Engineer: A proline juts from a loop at this site, with two leucines close behind it. The target is a Peptidase M15A C-terminal domain-containing protein from Alphaproteobacteria: MSALWNAARWPHFMPREIACRCCGEIAVWPEALDALEALRVAVAAPLVITSGHRCALHNARVGGAPLSLHKRLAFDVALKGHDPARLAMAARAAGFSGFGFGQTFLHLDTRARPGHWFYGQRSEQLWTSALSSARAPRRLAADSSGFSAISAPKS

The starting minibinder has 77 residues: NLPFTEKQLKEIIVALAARVLMELAEREGSAAARRRALQILGALVYDLGLKPREFFDDPDEYEEFNREYQEYRRRNQ

Analyst: All the structures and binding outcomes here are computed rather than measured.

Engineer: What do the binder mutations Ala18 to Arg in helix 1, Phe56 to Ile in a loop and Asp60 to Glu in helix 3 do?

Analyst: The starting design, our baseline, has no reliable pose, so its contacts are unknown. This design underperforms it in silico and is no easier to place.

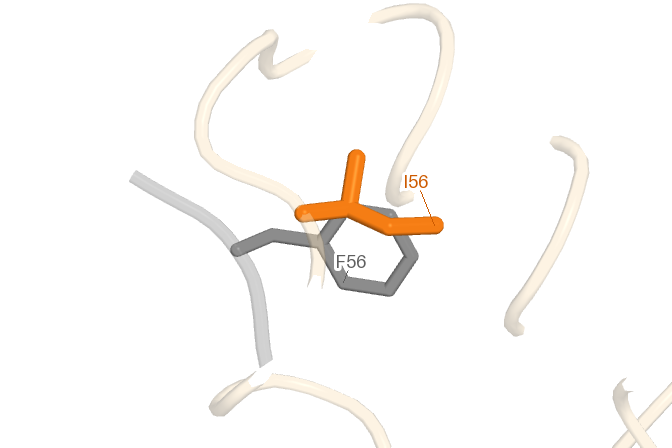
Binder Phe56 to Ile, old binder overlaid on the new pose, with old side chains gray, new ones orange and target residues blue, though none is near enough here. These views use one predicted model apiece and draw its polar contacts as dashes; a bond that most other predictions lack is treated as absent in the text.

Engineer: And Val14 to Phe, in helix 1?

Analyst: The valine has no known partner. Computed binding goes down, with no dependable pose to explain why.

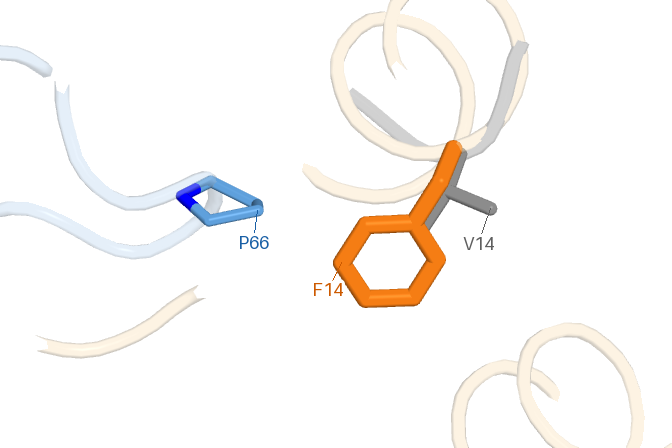
Binder Val14 to Phe near target Pro66, old binder overlaid on the new pose.

Engineer: Phe4 to Arg in the opening loop, with Glu11 to Val in helix 1?

Analyst: Their original contacts are also unknown. Predicted binding is reduced, and the docking stays uncertain.

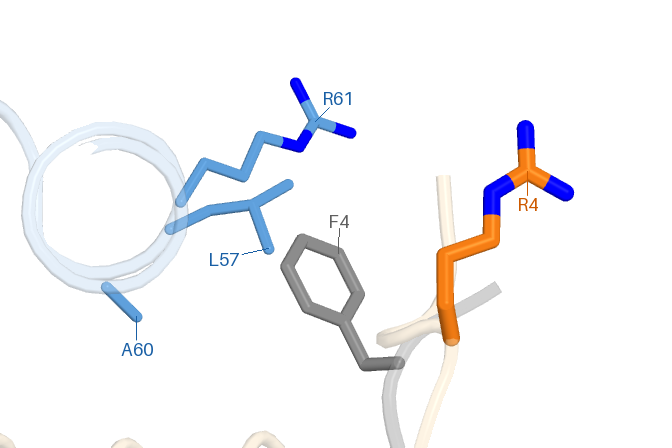
Binder Phe4 to Arg near target Leu57, Ala60 and Arg61.

Engineer: What about Asp58 to Tyr?

Analyst: This loop aspartate has no assignable contact. The design is expected to be a weaker binder, for reasons its unsettled pose cannot show.

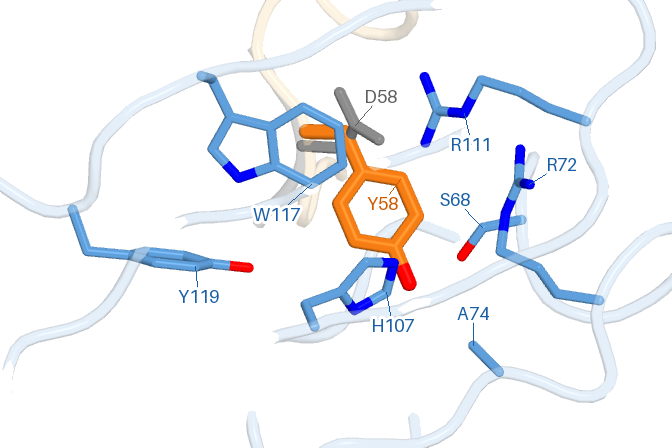
Binder Asp58 to Tyr near target Ser68, Arg111 and Trp117, old binder overlaid on the new pose.

Engineer: Arg19 to Lys in helix 1, with Phe55 to Met and Phe56 to Val in the loop?

Analyst: Again the old contacts are unknown. Predicted binding is greatly improved, making this the baseline. A credible pose appears: binder Met55 rests against target Pro66 and Leu67, with a hydrogen bond between its backbone and Leu67's. Binder Val56 also touches that leucine, and Lys19 forms a salt bridge with target Glu25. Flexible methionine may fit where a rigid ring cannot, but this design isolates none of the mutations.

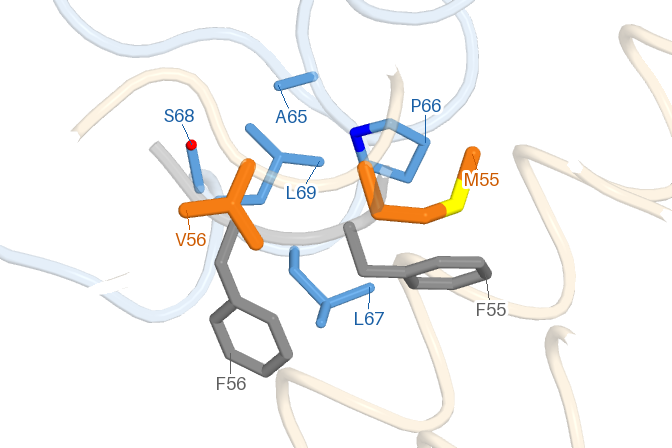
Binder Phe55 to Met and Phe56 to Val beside target Ala65 through Leu69.

Engineer: Ile12 to His, Met22 to Tyr and Asp60 to Trp?

Analyst: In helix 1, Ile12 lies against target Ala56, Leu57 and Ala60, and Met22 against target His70. Asp60 pairs with target Arg113. Computed binding goes down sharply, and the pose becomes unreliable. A polar ring in a nonpolar patch or the lost charge pair could be responsible.

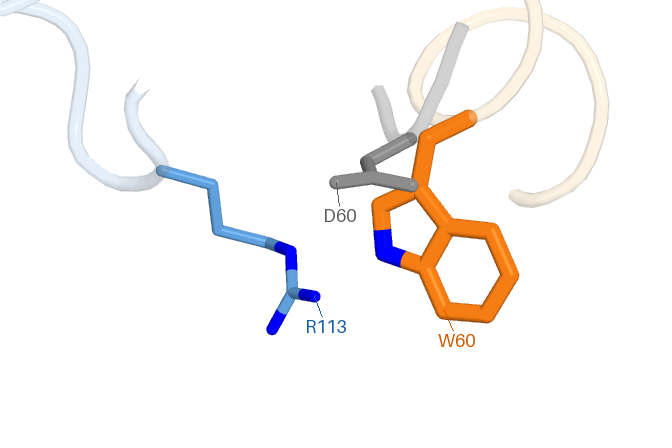
Binder Asp60 to Trp near target Arg113, overlaid on the earlier pose.

Engineer: Leu2 to Glu with Met55 to Gln?

Analyst: Leu2, in the opening loop, hydrogen-bonds through its backbone to target Arg61, while Met55 covers target Pro66 and Leu67. The pair is predicted to destabilize the complex severely, leaving no clear docking. Glutamine's amide may suit that greasy surface poorly, though Glu2 could contribute.

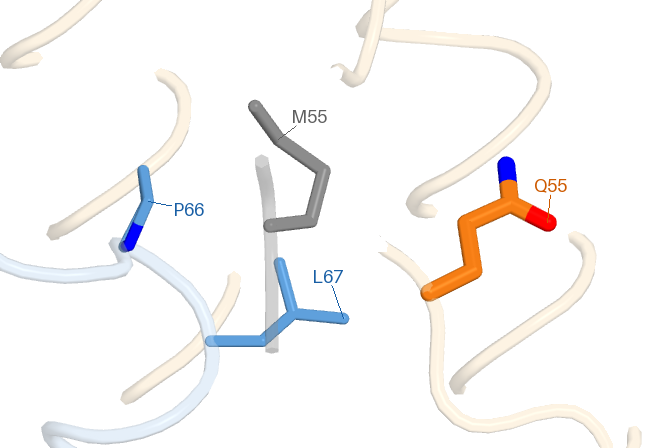
Binder Met55 to Gln near target Pro66 and Leu67, overlaid on the earlier pose.

Engineer: Val56 to Phe, its starting identity?

Analyst: Valine touches only target Leu67. The design outperforms in silico and becomes the baseline. The ring reaches target Leu67 and Leu69, and the pose shifts: binder Leu38 meets target Leu69, while binder Glu61 touches target Ser68 and hydrogen-bonds to Leu69's backbone. Binder Val14, Ala18 and Met22 leave target Pro66, Leu67 and His70, respectively. Spanning both leucines probably outweighs those losses.

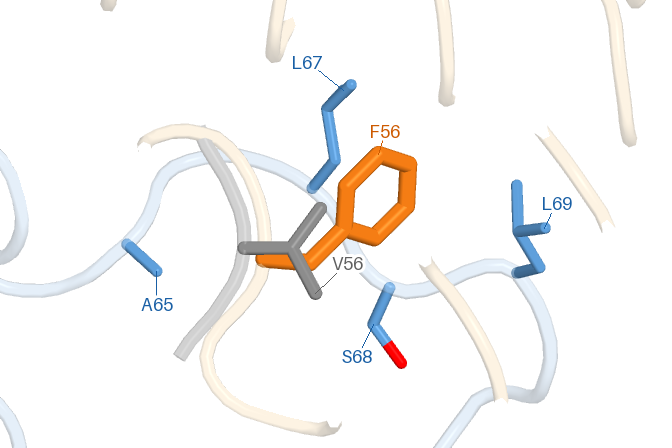
Binder Val56 to Phe near target Ala65, Leu67, Ser68 and Leu69.

Engineer: Ala15 to Asp and Lys19 to Arg, both in helix 1?

Analyst: Ala15 sits against target Pro66, and Lys19 now only grazes target Glu25. Together the mutations are predicted to stabilize the complex, and both join the baseline. Asp15 touches target Ala56 and Pro66 and hydrogen-bonds to target Asn59. Arg19 bonds to the backbone of target Arg54 and lies along Cys55 and Ala56 beside it. Binder Met22 also gains target Leu69. The new hydrogen bonds plausibly anchor the helix, though their shares cannot be separated.

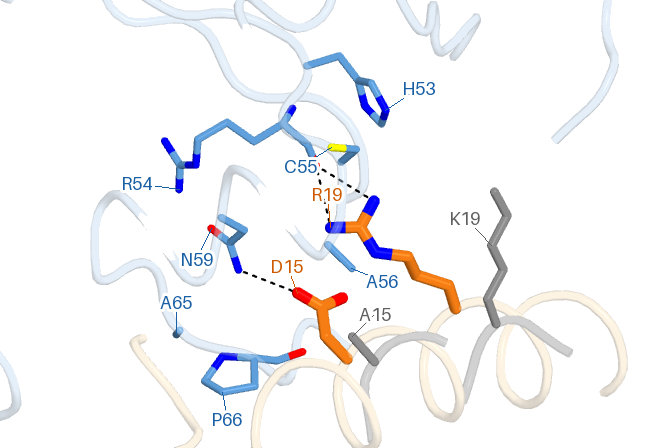
Binder Ala15 to Asp and Lys19 to Arg near target Arg54, Cys55, Ala56, Asn59 and Pro66.

Engineer: Leu16 to Trp, Arg53 to Lys and Phe65 to Ala?

Analyst: Leu16 in helix 1 contacts target Ala56, loop residue Arg53 has no consistent partner, and Phe65 in helix 3 brushes target Leu67 and Leu69. This design underperforms badly in silico and cannot be placed reliably. Tryptophan may crowd the interface, or removing phenylalanine may loosen the binder's fold.

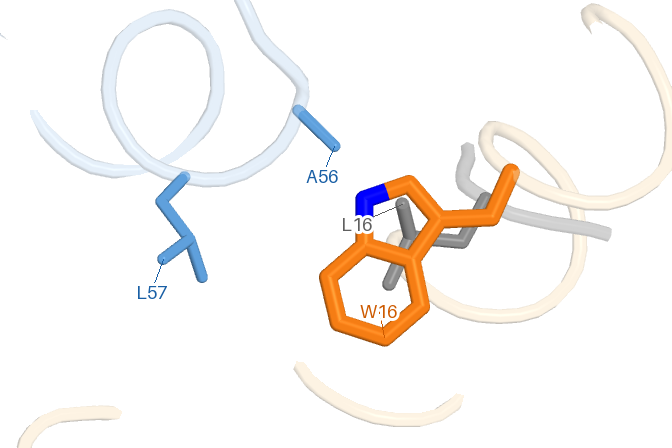
Binder Leu16 to Trp near target Ala56 and Leu57.

Engineer: How about Glu11 to Arg, Met55 to Leu and Asp57 to Gln?

Analyst: Glu11 leans on target Pro66, Met55 holds target Pro66 and Leu67, and Asp57, in the same binder loop, meets target Ala65. Predicted binding is greatly reduced, with no trustworthy pose. Making the binder less negative beside an arginine-bearing site may hurt, as may leucine's branching.

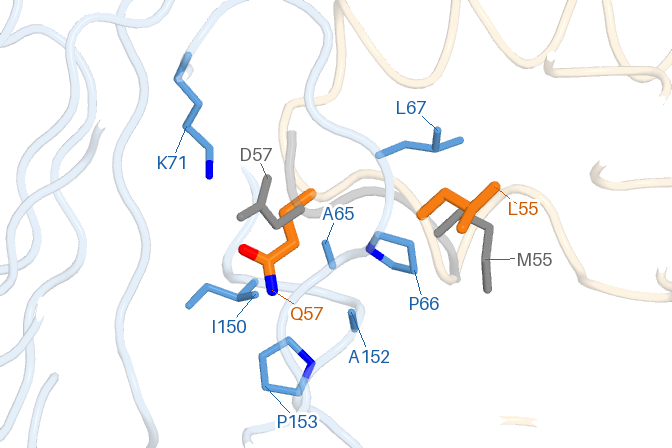
Binder Asp57 to Gln and Met55 to Leu near target Ala65, Pro66 and Leu67, overlaid on the earlier pose.

Engineer: Met55 to Val alone?

Analyst: Methionine supplies that same packing and the backbone bond to target Leu67. The design is expected to be a much weaker binder, and its placement turns uncertain. Here the position is isolated: short, beta-branched valine probably lacks the reach and flexibility to cover the target loop.

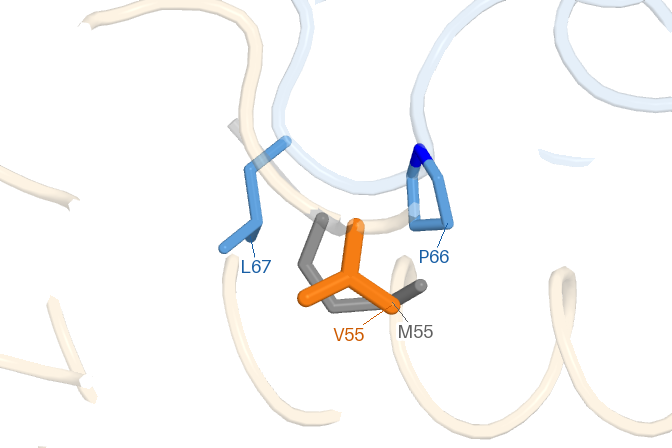
Binder Met55 to Val near target Pro66 and Leu67.

Engineer: Asp15 to Pro, Phe56 to Ser and Asp58 to Leu?

Analyst: Asp15 bonds to target Asn59, Phe56 spans target Leu67 and Leu69, and Asp58 touches target Arg111. Computed binding goes down steeply, and no firm pose remains. Each is a plausible cause: proline disrupts helices, serine removes nonpolar bulk, and leucine drops a charge beside arginine.

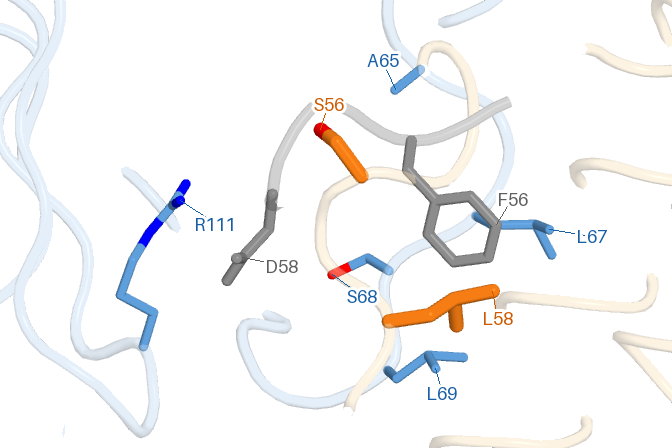
Binder Phe56 to Ser and Asp58 to Leu near target Leu67, Leu69 and Arg111, overlaid on the earlier pose.

Engineer: Met22 to Leu, Met55 to Leu and Asp57 to Glu?

Analyst: Met22 touches target Leu69, Met55 target Pro66 and Leu67, and Asp57 target Ala65. The set is predicted to destabilize the complex greatly. In a shifted pose, Leu55 keeps methionine's contacts, and Glu57 bonds to target Ser68 and joins binder Pro59 against target Trp117. However, Leu22 has no lasting contact, binder Leu38 and Phe56 lose target Leu69, and binder Leu41 loses target Leu67. Uncovering those leucines likely costs more than the new contacts return.

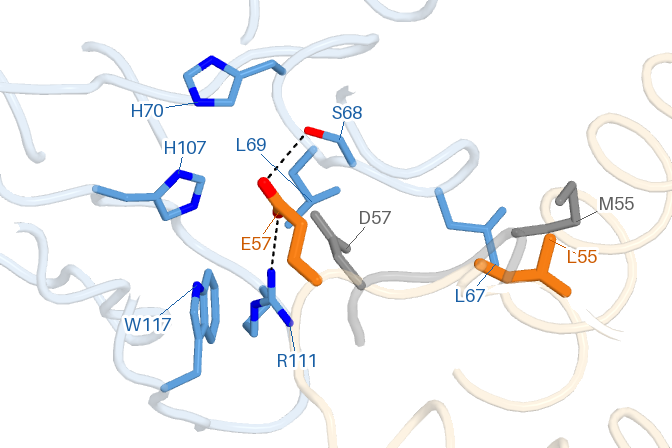
Binder Asp57 to Glu and Met55 to Leu near target Leu67, Ser68 and Trp117.

Engineer: Leu16 to Val with Phe56 to Tyr?

Analyst: Leu16 rests on target Ala56, and Phe56 on target Leu67 and Leu69. The design underperforms in silico by a wide margin, without a dependable pose. Tyrosine's hydroxyl may be awkward to bury, and valine suits helices less well than leucine.

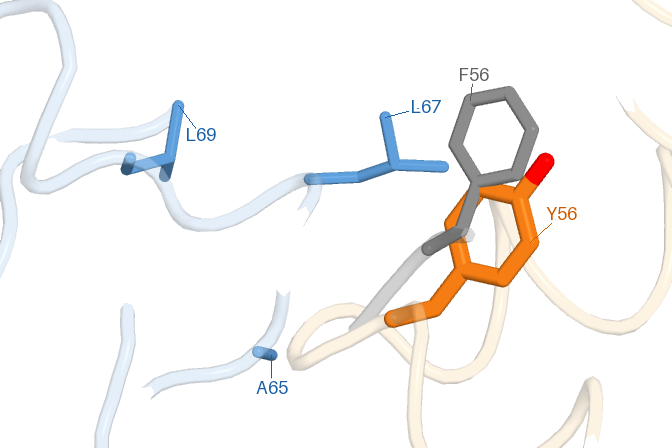
Binder Phe56 to Tyr near target Ala65, Leu67 and Leu69.

Engineer: What does Met22 to Trp do?

Analyst: Methionine lies against target Leu69. Predicted binding is reduced. Tryptophan keeps that contact and adds target Arg72, while binder Val14 gains target Pro66. But binder Leu38 and Phe56 lose target Leu69, and binder Glu61 loses its bond to target His70's backbone. The large ring seems to displace its neighbors.

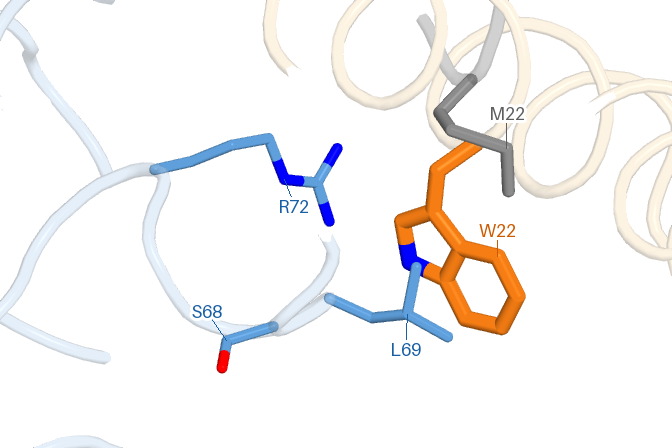
Binder Met22 to Trp near target Ser68, Leu69 and Arg72.

Engineer: And Met22 to Ala?

Analyst: From the same contact with target Leu69, computed binding goes down a long way. Alanine makes no regular contact. Binder Asp57 gains a hydrogen bond to target Ser68, but binder Leu38 and Phe56 again lose target Leu69, and binder Glu61 loses its bond to that residue's backbone. Methionine's length and flexibility may support this cluster in a way that alanine, leucine and tryptophan do not.

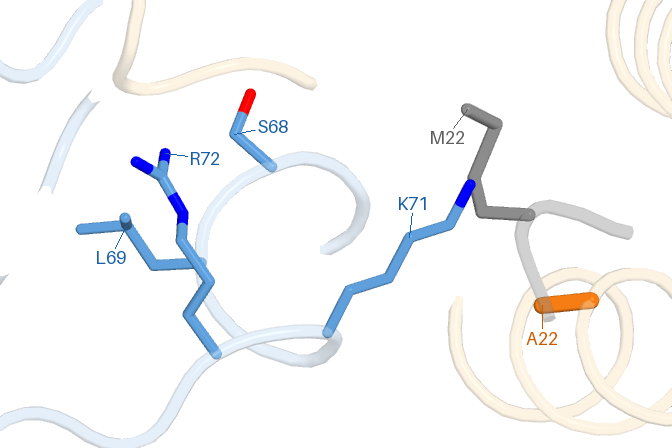
Binder Met22 to Ala near target Ser68, Leu69, Lys71 and Arg72.

Engineer: Phe4 to Trp, Asp57 to Trp and Glu61 to Asn?

Analyst: Phe4 contacts target Leu57 and Arg61, Asp57 meets target Ala65, and Glu61 in helix 3 bonds to the backbone of target Leu69 and His70. This is expected to be a far weaker binder, and its docking is unresolved. Asparagine may fall short of that backbone, or the tryptophans may be too bulky.

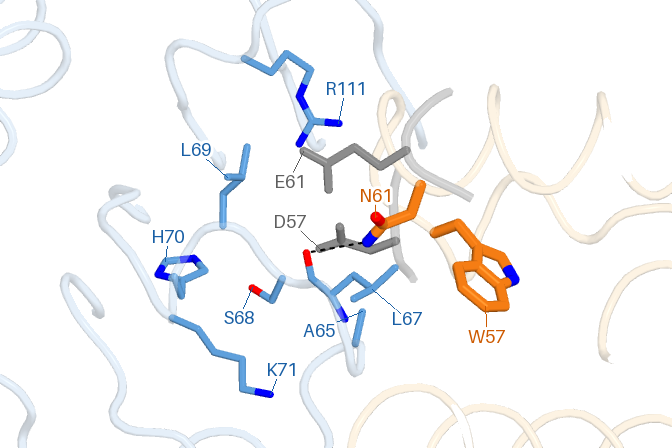
Binder Glu61 to Asn and Asp57 to Trp near target Ala65, Leu69 and His70.

Engineer: Which design ranks highest overall?

Analyst: The baseline carrying Asp15 and Met55, its only differences from the start. Its predicted binding is greatly improved over the start, with a confidently modelled interface: NLPFTEKQLKEIIVDLAARVLMELAEREGSAAARRRALQILGALVYDLGLKPREMFDDPDEYEEFNREYQEYRRRNQ

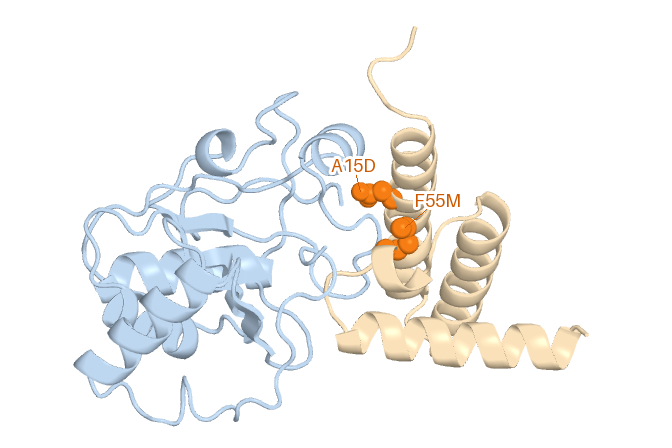
The whole final complex, target pale blue and binder pale orange, with side chains that differ from the start as orange spheres.

Engineer: So what does this target want from a binder?

Analyst: The predictions favor nonpolar cover for target Pro66, Leu67 and Leu69: flexible methionines at binder positions 22 and 55 and phenylalanine at 56, supported by binder Leu38 and Leu41. Binder Phe4, Ile12 and Leu16 cover the target helix around Ala56 and Leu57.

Around that core they favor well-placed polar groups: binder Asp15 for target Asn59, binder Arg19 and Glu61 for the target backbone, and binder Asp60 for target Arg113. Those preferences rest on combined mutations, so they are less certain.

The predictions disfavor valine at binder position 55, and a tiny or very bulky side chain at 22. Designs with more polar residues at 55 or 56 also fare poorly, though always alongside other mutations. They also argue against gaining peripheral contacts at the expense of the packing around target Leu69.